Mutating a minibinder against an Escherichia AraC family regulator

The target was an AraC family transcriptional regulator from Escherichia, possibly just one domain of it. Its site combined a helical stretch with neighboring strands and loops, presenting both hydrophobic and acidic side chains.

Target sequence: MTKTQAKLLIYKANKFMQKLDGIDSFSITLLYDNSSLMRKEFHQTHNIDCLNDRLFLPHPVNINLLISQIVTLSGTAECFRCWLIYEGKVKIVINGNNFTSFAQSIFREQGTYDLTLFFDITRRVIVVCDNEYDIDIYTTTY

Starting binder, 78 residues: MRLEDLSSDELLELIREFIAEGGDRSDPRFVAAASFLLFRQSPEFVARFQRVKERMSRNGDTISAAFKIERIYRRFKK

Co-folded model of the target and the binder:
Amino acid sequence: MTKTQAKLLIYKANKFMQKLDGIDSFSITLLYDNSSLMRKEFHQTHNIDCLNDRLFLPHPVNINLLISQIVTLSGTAECFRCWLIYEGKVKIVINGNNFTSFAQSIFREQGTYDLTLFFDITRRVIVVCDNEYDIDIYTTTY
Amino acid sequence: MRLEDLSSDELLELIREFIAEGGDRSDPRFVAAASFLLFRQSPEFVARFQRVKERMSRNGDTISAAFKIERIYRRFKK
């Protein structure tokens, strides 16, 4: 990835985050080398056959139910800290005061329910997959 | 080893890893691996795979895309 591509990606990540609600602060780290991520551990645990805690929600989605399931599975509080990987190359660490508002806003701005969140306090990762007919929610402890 | 010699399971794993890592989907190696996999699969798989690719350009999460591709493969593989 070039320096110009990196600057554009950081700019996009910043613009995306500025549109979200329920956030106190966020930090953006460009991932020059993927070895510094939890991705190696997540990659080793992403085998669908090993994930026993998947849930299915049919479309059209009840957004309140979806967020409730994310809260239950992650163990997050209203005041939360999580991180995500933006476009596979940028780590965004998020501190917020209203997880429900944050989740509603992220789904609004994305236009889909696709979302992966890492919760270091509870050591849980939640993967939400927005499929054609339903939503899958996968979770594991890391 | 040549991509054409890989099984569908092996091709899928390469594609999932590439997508999860945020690889450039115009990369010739990805295009070739996807082409070999898609050639072997049903029209239903091909259509669903294409939809996952299109939606990736509209959101920042690559991990969910990798999971969706595996689910589609498990349901529709030949």

All structures and binding effects described here were computed, not measured. A script chose the mutations, and each round was compared with the baseline, the best design up to then. Mutated residues belong to the binder, and their contact partners to the target.

1. In p.Asn59His + p.Ser64Arg, the original Asn59 lay against Gln110 and hydrogen-bonded to Asp114, while Ser64 touched Asp114 and Cys129. The pair was predicted to bind far worse, and no reliable pose emerged. Arginine may have been too large for position 64, though the histidine could also have contributed.

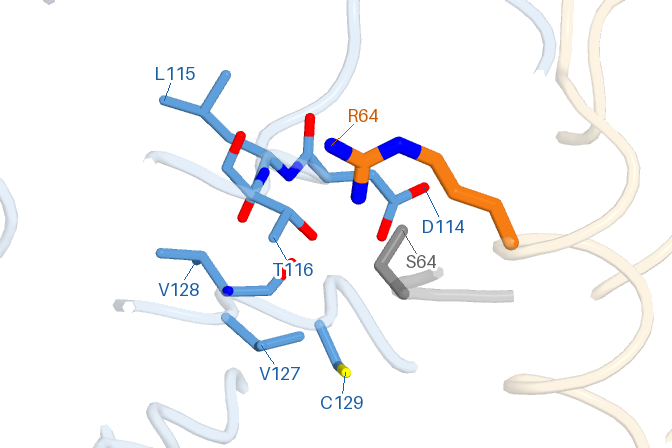
Binder p.Ser64Arg overlaid on the earlier pose near target Asp114 and Cys129, with the old side chain gray, the new one orange and target residues blue. Each close-up shows one of several predicted models, with close polar atoms joined by dashes; some don't hold up in repeat predictions, and the text doesn't count them.

2. The mutation p.Gly22Lys replaced a loop glycine whose backbone hydrogen-bonded to Lys89. Predicted binding was essentially unchanged, and the baseline stood. The lysine only grazed Gly88 and Lys89, apparently contributing little.

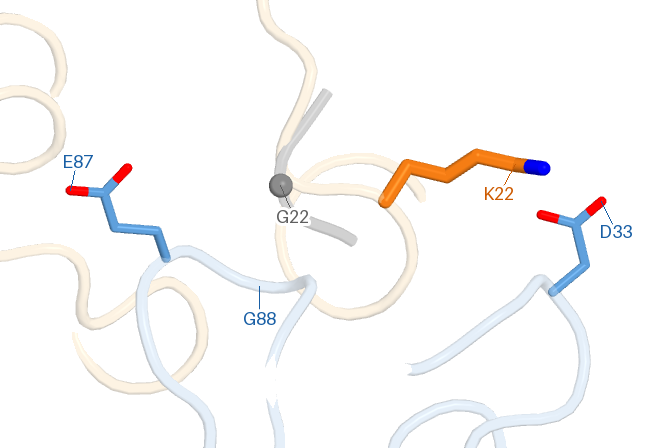
Binder p.Gly22Lys with target Asp33, Glu87 and Gly88.

3. With p.Ala20Leu, the change fell on a helix 1 alanine that scarcely reached Gly88. This variant was predicted to bind better and became the baseline. Leu20 rested against His46, so the longer hydrophobic side chain probably covered surface that alanine could not reach.

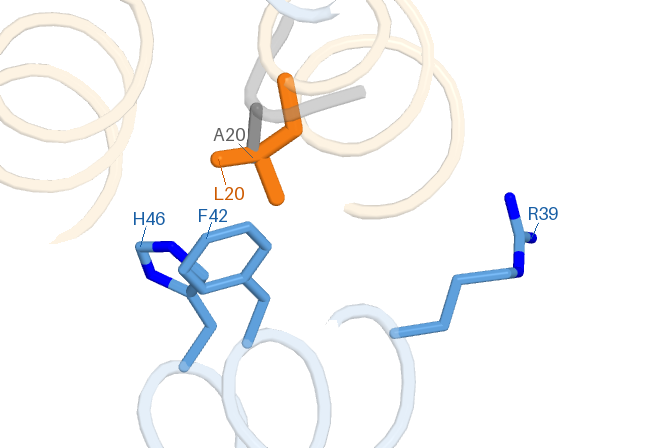
Binder p.Ala20Leu with target Arg39, Phe42 and His46.

4. Two helix 4 residues changed in p.Ile63Phe + p.Phe67Glu. Ile63 had contacted Phe42, Thr116, Phe118 and Val127; Phe67 had contacted His46, Leu51, Val127, Cys129 and Tyr138. The calculation strongly disfavored the pair and gave no dependable pose. Burying a charge in this largely hydrophobic patch was probably costly, and a ring at 63 may have crowded it.

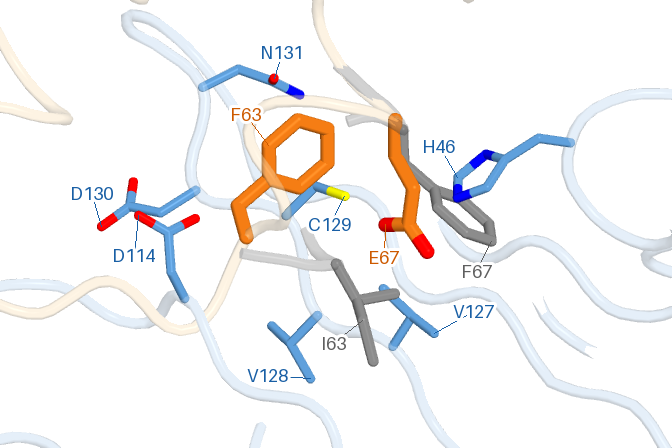
Binder p.Ile63Phe + p.Phe67Glu overlaid on the earlier pose, with target His46, Val127 and Cys129.

5. Before p.Ser64Ala + p.Ala66Thr, Ser64 touched Asp114 and Cys129, and Ala66 had no consistent partner. The predicted effect was neutral, so neither was kept. Ala64 still touched Asp114, suggesting that the serine hydroxyl was dispensable. Thr66 hydrogen-bonded to His43 without evident benefit.

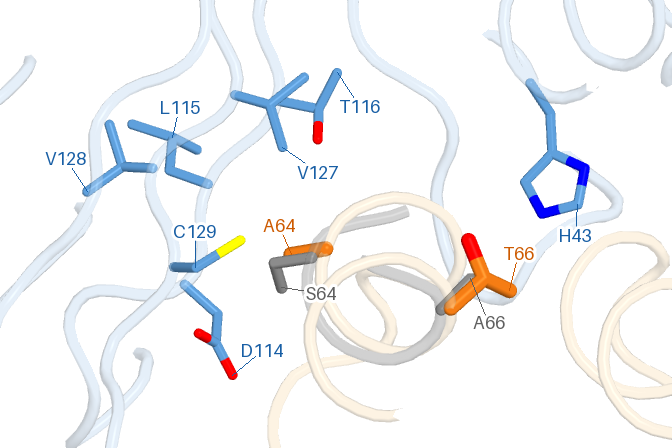
Binder p.Ser64Ala + p.Ala66Thr with target His43, Asp114 and Cys129.

6. In p.Glu21Ser + p.Asp61Asn, Glu21 had made a backbone hydrogen bond to Lys89, while the loop residue Asp61 had lain against Leu115 and Thr116, hydrogen-bonding to the latter. The variant was expected to be a weaker binder. Ser21 kept the backbone bond, but Asn61 touched only Asp114, making the lost Thr116 bond the likelier cause.

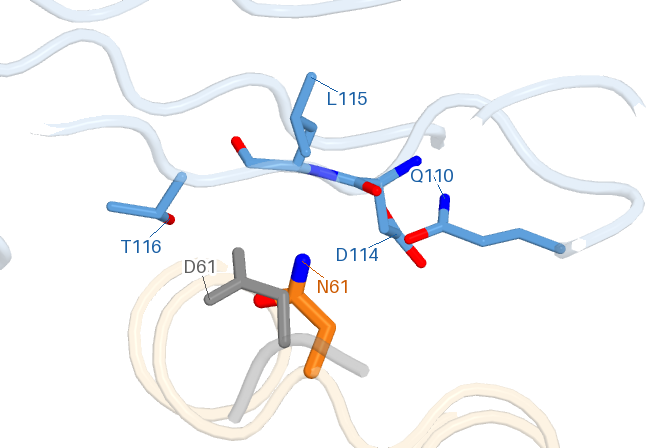
Binder p.Asp61Asn with target Asp114, Leu115 and Thr116.

7. The single mutation p.Arg16Gln replaced an arginine hydrogen-bonded to His46. The calculation showed no clear preference, and the baseline remained. Gln16 merely brushed Phe42, so that hydrogen bond seemed to matter little.

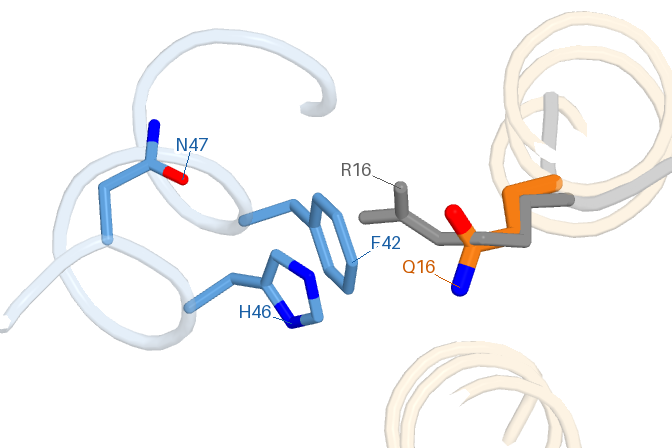
Binder p.Arg16Gln with target Phe42, His46 and Asn47.

8. For p.Ser64Asp + p.Glu70Leu, the original Ser64 sat against Asp114 and Cys129, and Glu70 hardly reached Asn47. The predicted effect was strongly negative, with no trustworthy pose. A carboxylate beside target Asp114 would plausibly be repelled, although the leucine's part was not isolated.

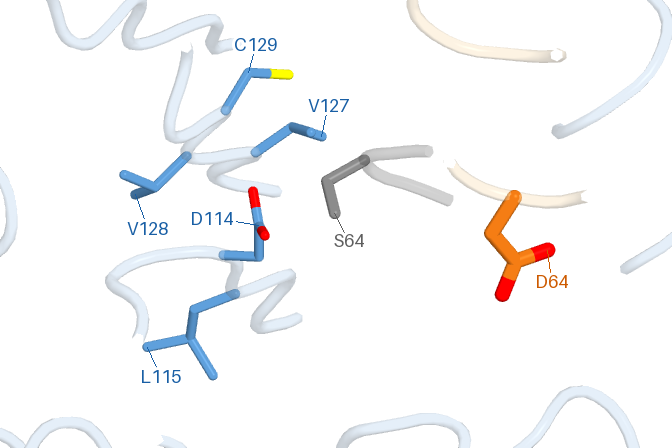
Binder p.Ser64Asp overlaid on the earlier pose, with target Asp114, Val128 and Cys129.

9. In p.Glu13His + p.Lys68Tyr, Glu13 had hydrogen-bonded to His43. Lys68 had formed a salt bridge with Asp114, touched Cys129 and Asp130, and bonded to the Asp130 backbone. The result was far inferior by the score. His13 barely reached His43, and Tyr68 touched only Asn131. Removing a positive charge from between two target aspartates probably explained much of the drop.

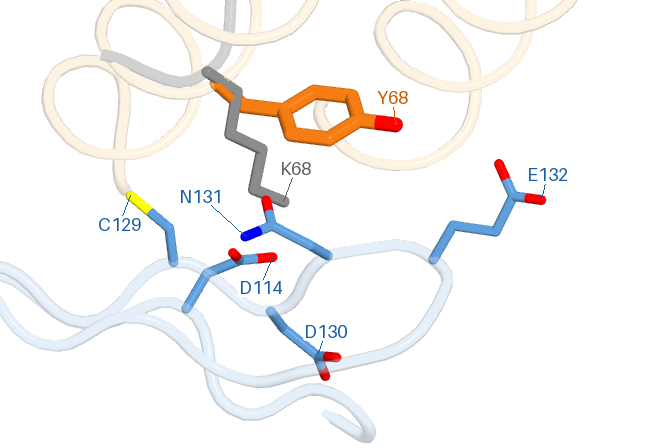
Binder p.Lys68Tyr with target Asp114, Asp130 and Asn131.

10. The pair p.Glu70Phe + p.Arg74Ile replaced a glutamate that grazed Asn47 and an arginine salt-bridged to Asp49. It was predicted to bind much worse, and the model could not place it confidently. Two hydrophobic groups may have suited this polar edge poorly, but the contacts did not settle the cause.

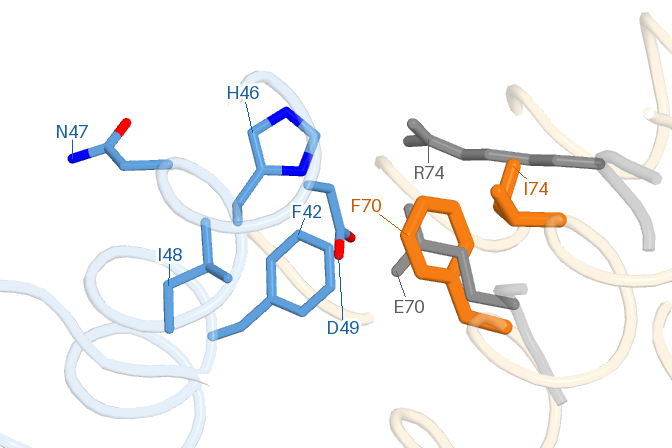
Binder p.Glu70Phe + p.Arg74Ile with target His46, Asn47 and Asp49.

11. Ahead of p.Arg16Phe + p.Asp61Ala, Arg16 hydrogen-bonded to His46, and Asp61 engaged Leu115 and Thr116. A much weaker binder was expected from this pair. Phe16 found no lasting partner, Ala61 only skimmed Asp114, and binder Gly60 and Thr62 both lost target Glu87. This suggested that Asp61 helped hold the whole loop in place.

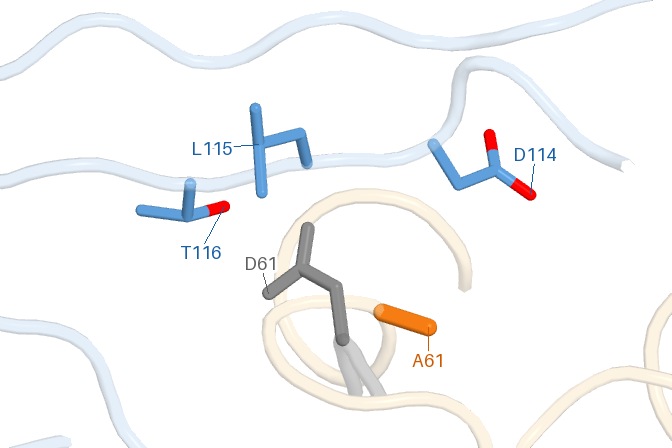
Binder p.Asp61Ala with target Asp114, Leu115 and Thr116.

12. With p.Arg55Tyr + p.Phe67Leu, the residues replaced were an arginine salt-bridged to Asp130 and the phenylalanine spanning His46, Leu51, Val127, Cys129 and Tyr138. The calculation heavily disfavored the variant. Tyr55 lay against Thr112 and Asp114, while Leu67 no longer reached Leu51 or Tyr138. Leucine probably underfilled the patch, though the tyrosine may have shared the blame.

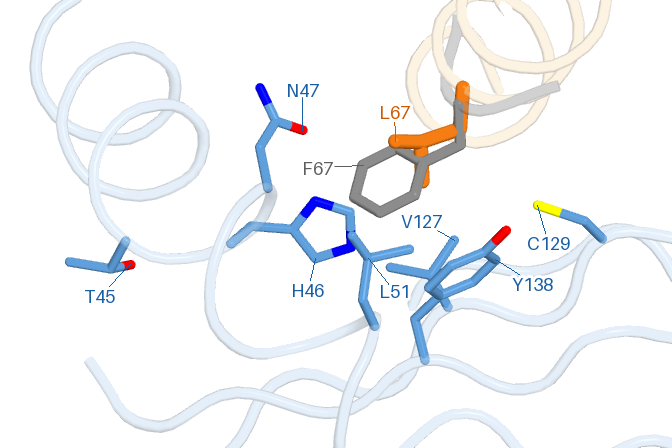
Binder p.Phe67Leu with target Leu51, Val127, Cys129 and Tyr138.

13. In p.Glu21Val + p.Ala47Arg, Glu21 had bonded to Lys89 through its backbone, and Ala47 in helix 3 had no regular contact. The predicted effect was positive, and both mutations entered the baseline. Val21 preserved the backbone bond, while Arg47 took over a salt bridge to Glu132 from binder Arg51. Better charge pairing or the removal of an acid facing an acidic target could have helped.

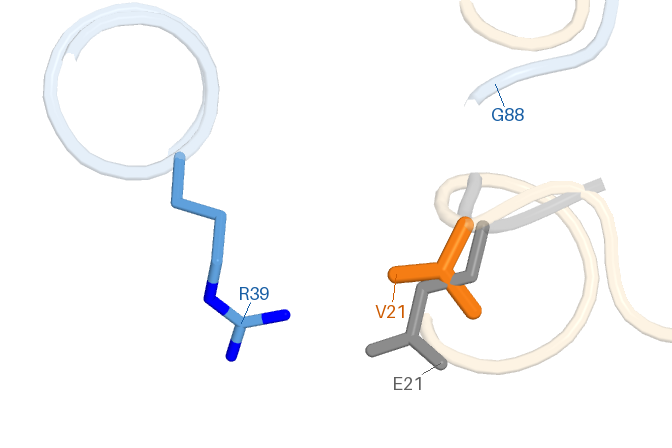
Binder p.Glu21Val with target Arg39 and Gly88.

14. Before p.Leu20Met + p.Asp61Thr, Leu20 had settled against Phe42, and Asp61 touched Leu115 and bonded to Thr116, including its backbone. The pair was predicted to bind worse. Met20 retained Phe42, but Thr61 contacted only Asp114, again pointing to the lost Thr116 bonds.

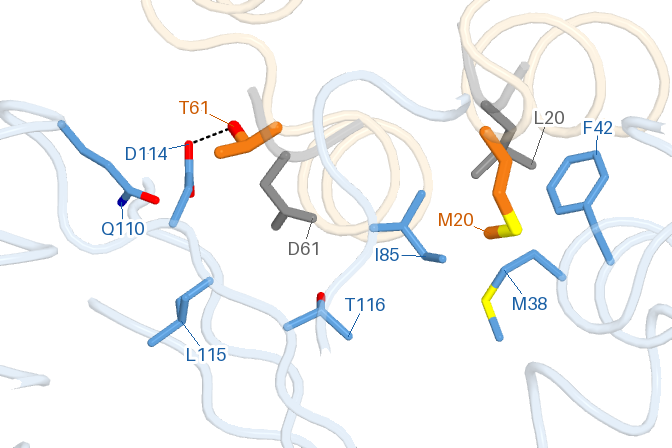
Binder p.Leu20Met + p.Asp61Thr with target Phe42, Asp114 and Thr116.

15. The mutations p.Asp61Gln + p.Ile63Val altered the aspartate bonded to Thr116 and the isoleucine nestled against Thr116, Phe118 and Val127. This design was inferior by the score. Gln61 kept the bond to the Thr116 backbone and added one to Gln110, but lost the other Thr116 bond. Val63 traded Phe118 and Val127 for Thr45 and Ile85. Either shift could have loosened the fit.

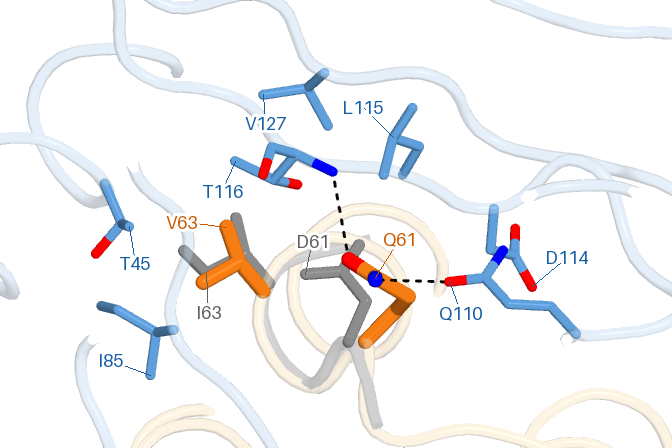
Binder p.Asp61Gln + p.Ile63Val with target Gln110, Thr116 and Val127.

16. In p.Arg55Ser + p.Asn59Ser, Arg55 had paired with Asp130, and Asn59 had touched Gln110. The calculation favored the variant, which became the baseline. Ser55 hydrogen-bonded to Asp114, Ser59 made only glancing contacts, and binder Arg58 and Ala66 gained Thr112 and Phe42, respectively. Smaller side chains may have let helix 3 sit more comfortably, despite the lost salt bridge.

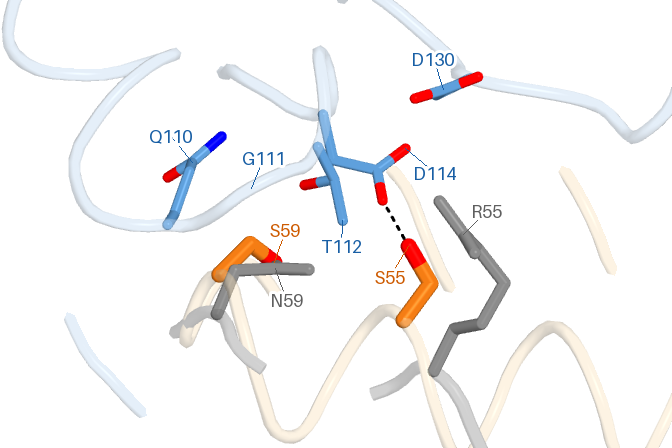
Binder p.Arg55Ser + p.Asn59Ser with target Gln110, Asp114 and Asp130.

17. By the time of p.Ser64Ala + p.Arg74Glu, Ser64 only skimmed the surface around Asp114 and Cys129, and Arg74 barely reached His46. Predicted binding stayed about level, and neither was adopted. Ala64 touched Asp114, and Glu74 had no steady partner, suggesting that charge at 74 mattered little in this design.

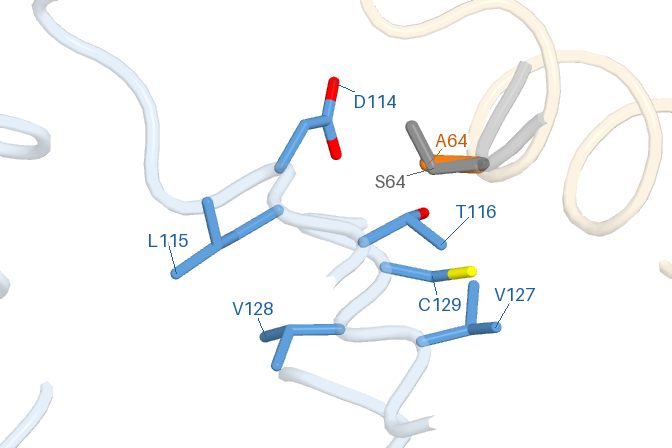
Binder p.Ser64Ala with target Asp114, Val128 and Cys129.

18. In p.Asp61Gln + p.Phe67Met, Asp61 had bonded to Thr116 and the backbones of Leu115 and Thr116, while Phe67 had covered Phe42, Thr45, His46, Val127, Cys129 and Tyr138. The variant was expected to be a weaker binder. Gln61 reached Gln110 but kept only the Thr116 backbone bond from the original set, and Met67 lost Phe42 and His46. Both plausibly fitted less completely.

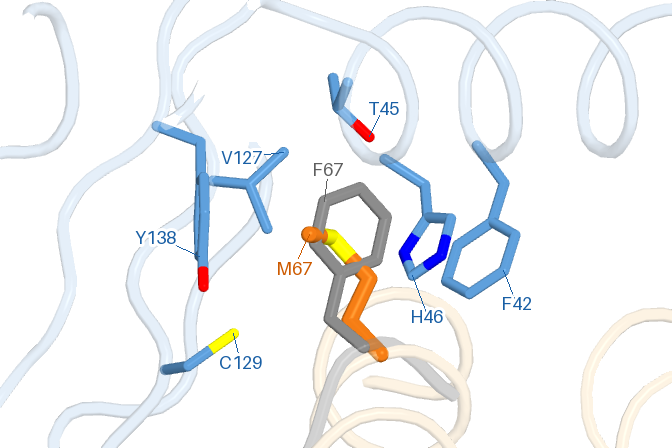
Binder p.Phe67Met with target Phe42, His46, Val127 and Tyr138.

The best design came from round 16 and carried p.Ala20Leu + p.Glu21Val + p.Ala47Arg + p.Arg55Ser + p.Asn59Ser. It was predicted to bind far better than the start, with a confidently modelled interface.

Final binder: MRLEDLSSDELLELIREFILVGGDRSDPRFVAAASFLLFRQSPEFVRRFQRVKESMSRSGDTISAAFKIERIYRRFKK

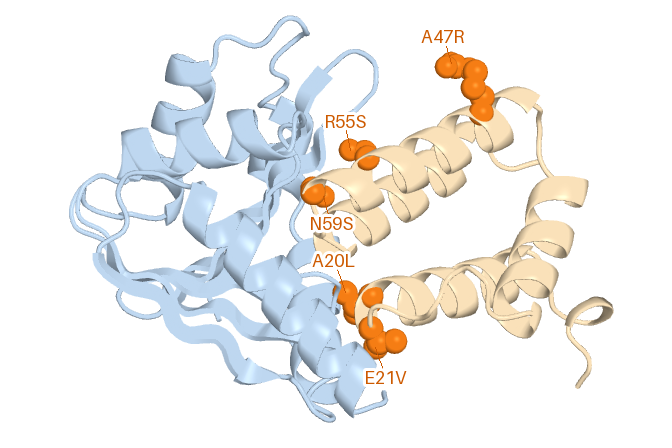
The final complex, target pale blue and binder pale orange, with side chains that differ from the start as orange spheres.

For this target, the predictions favored a hydrophobic center: binder Ile63 against Phe118 and Val127, the Phe67 ring reaching from Phe42 to Tyr138, and Leu20 on Met38 and Phe42. Beside it, they favored Asp61 bonding to target Leu115 and Thr116, with binder Gly60 paired backbone to backbone with Glu87. The target's acidic rim was met by binder Arg47 at Glu132, Lys68 at Asp114 and Arg71 at Asp136. Small serines suited binder positions 55 and 59, and serine or alanine suited 64.

The calculations disfavored every variant that replaced binder Asp61, Ile63, Phe67 or Lys68, put a large or charged residue at 64, or made 70 hydrophobic. Those mutations all came in pairs, so their individual costs remained inferences.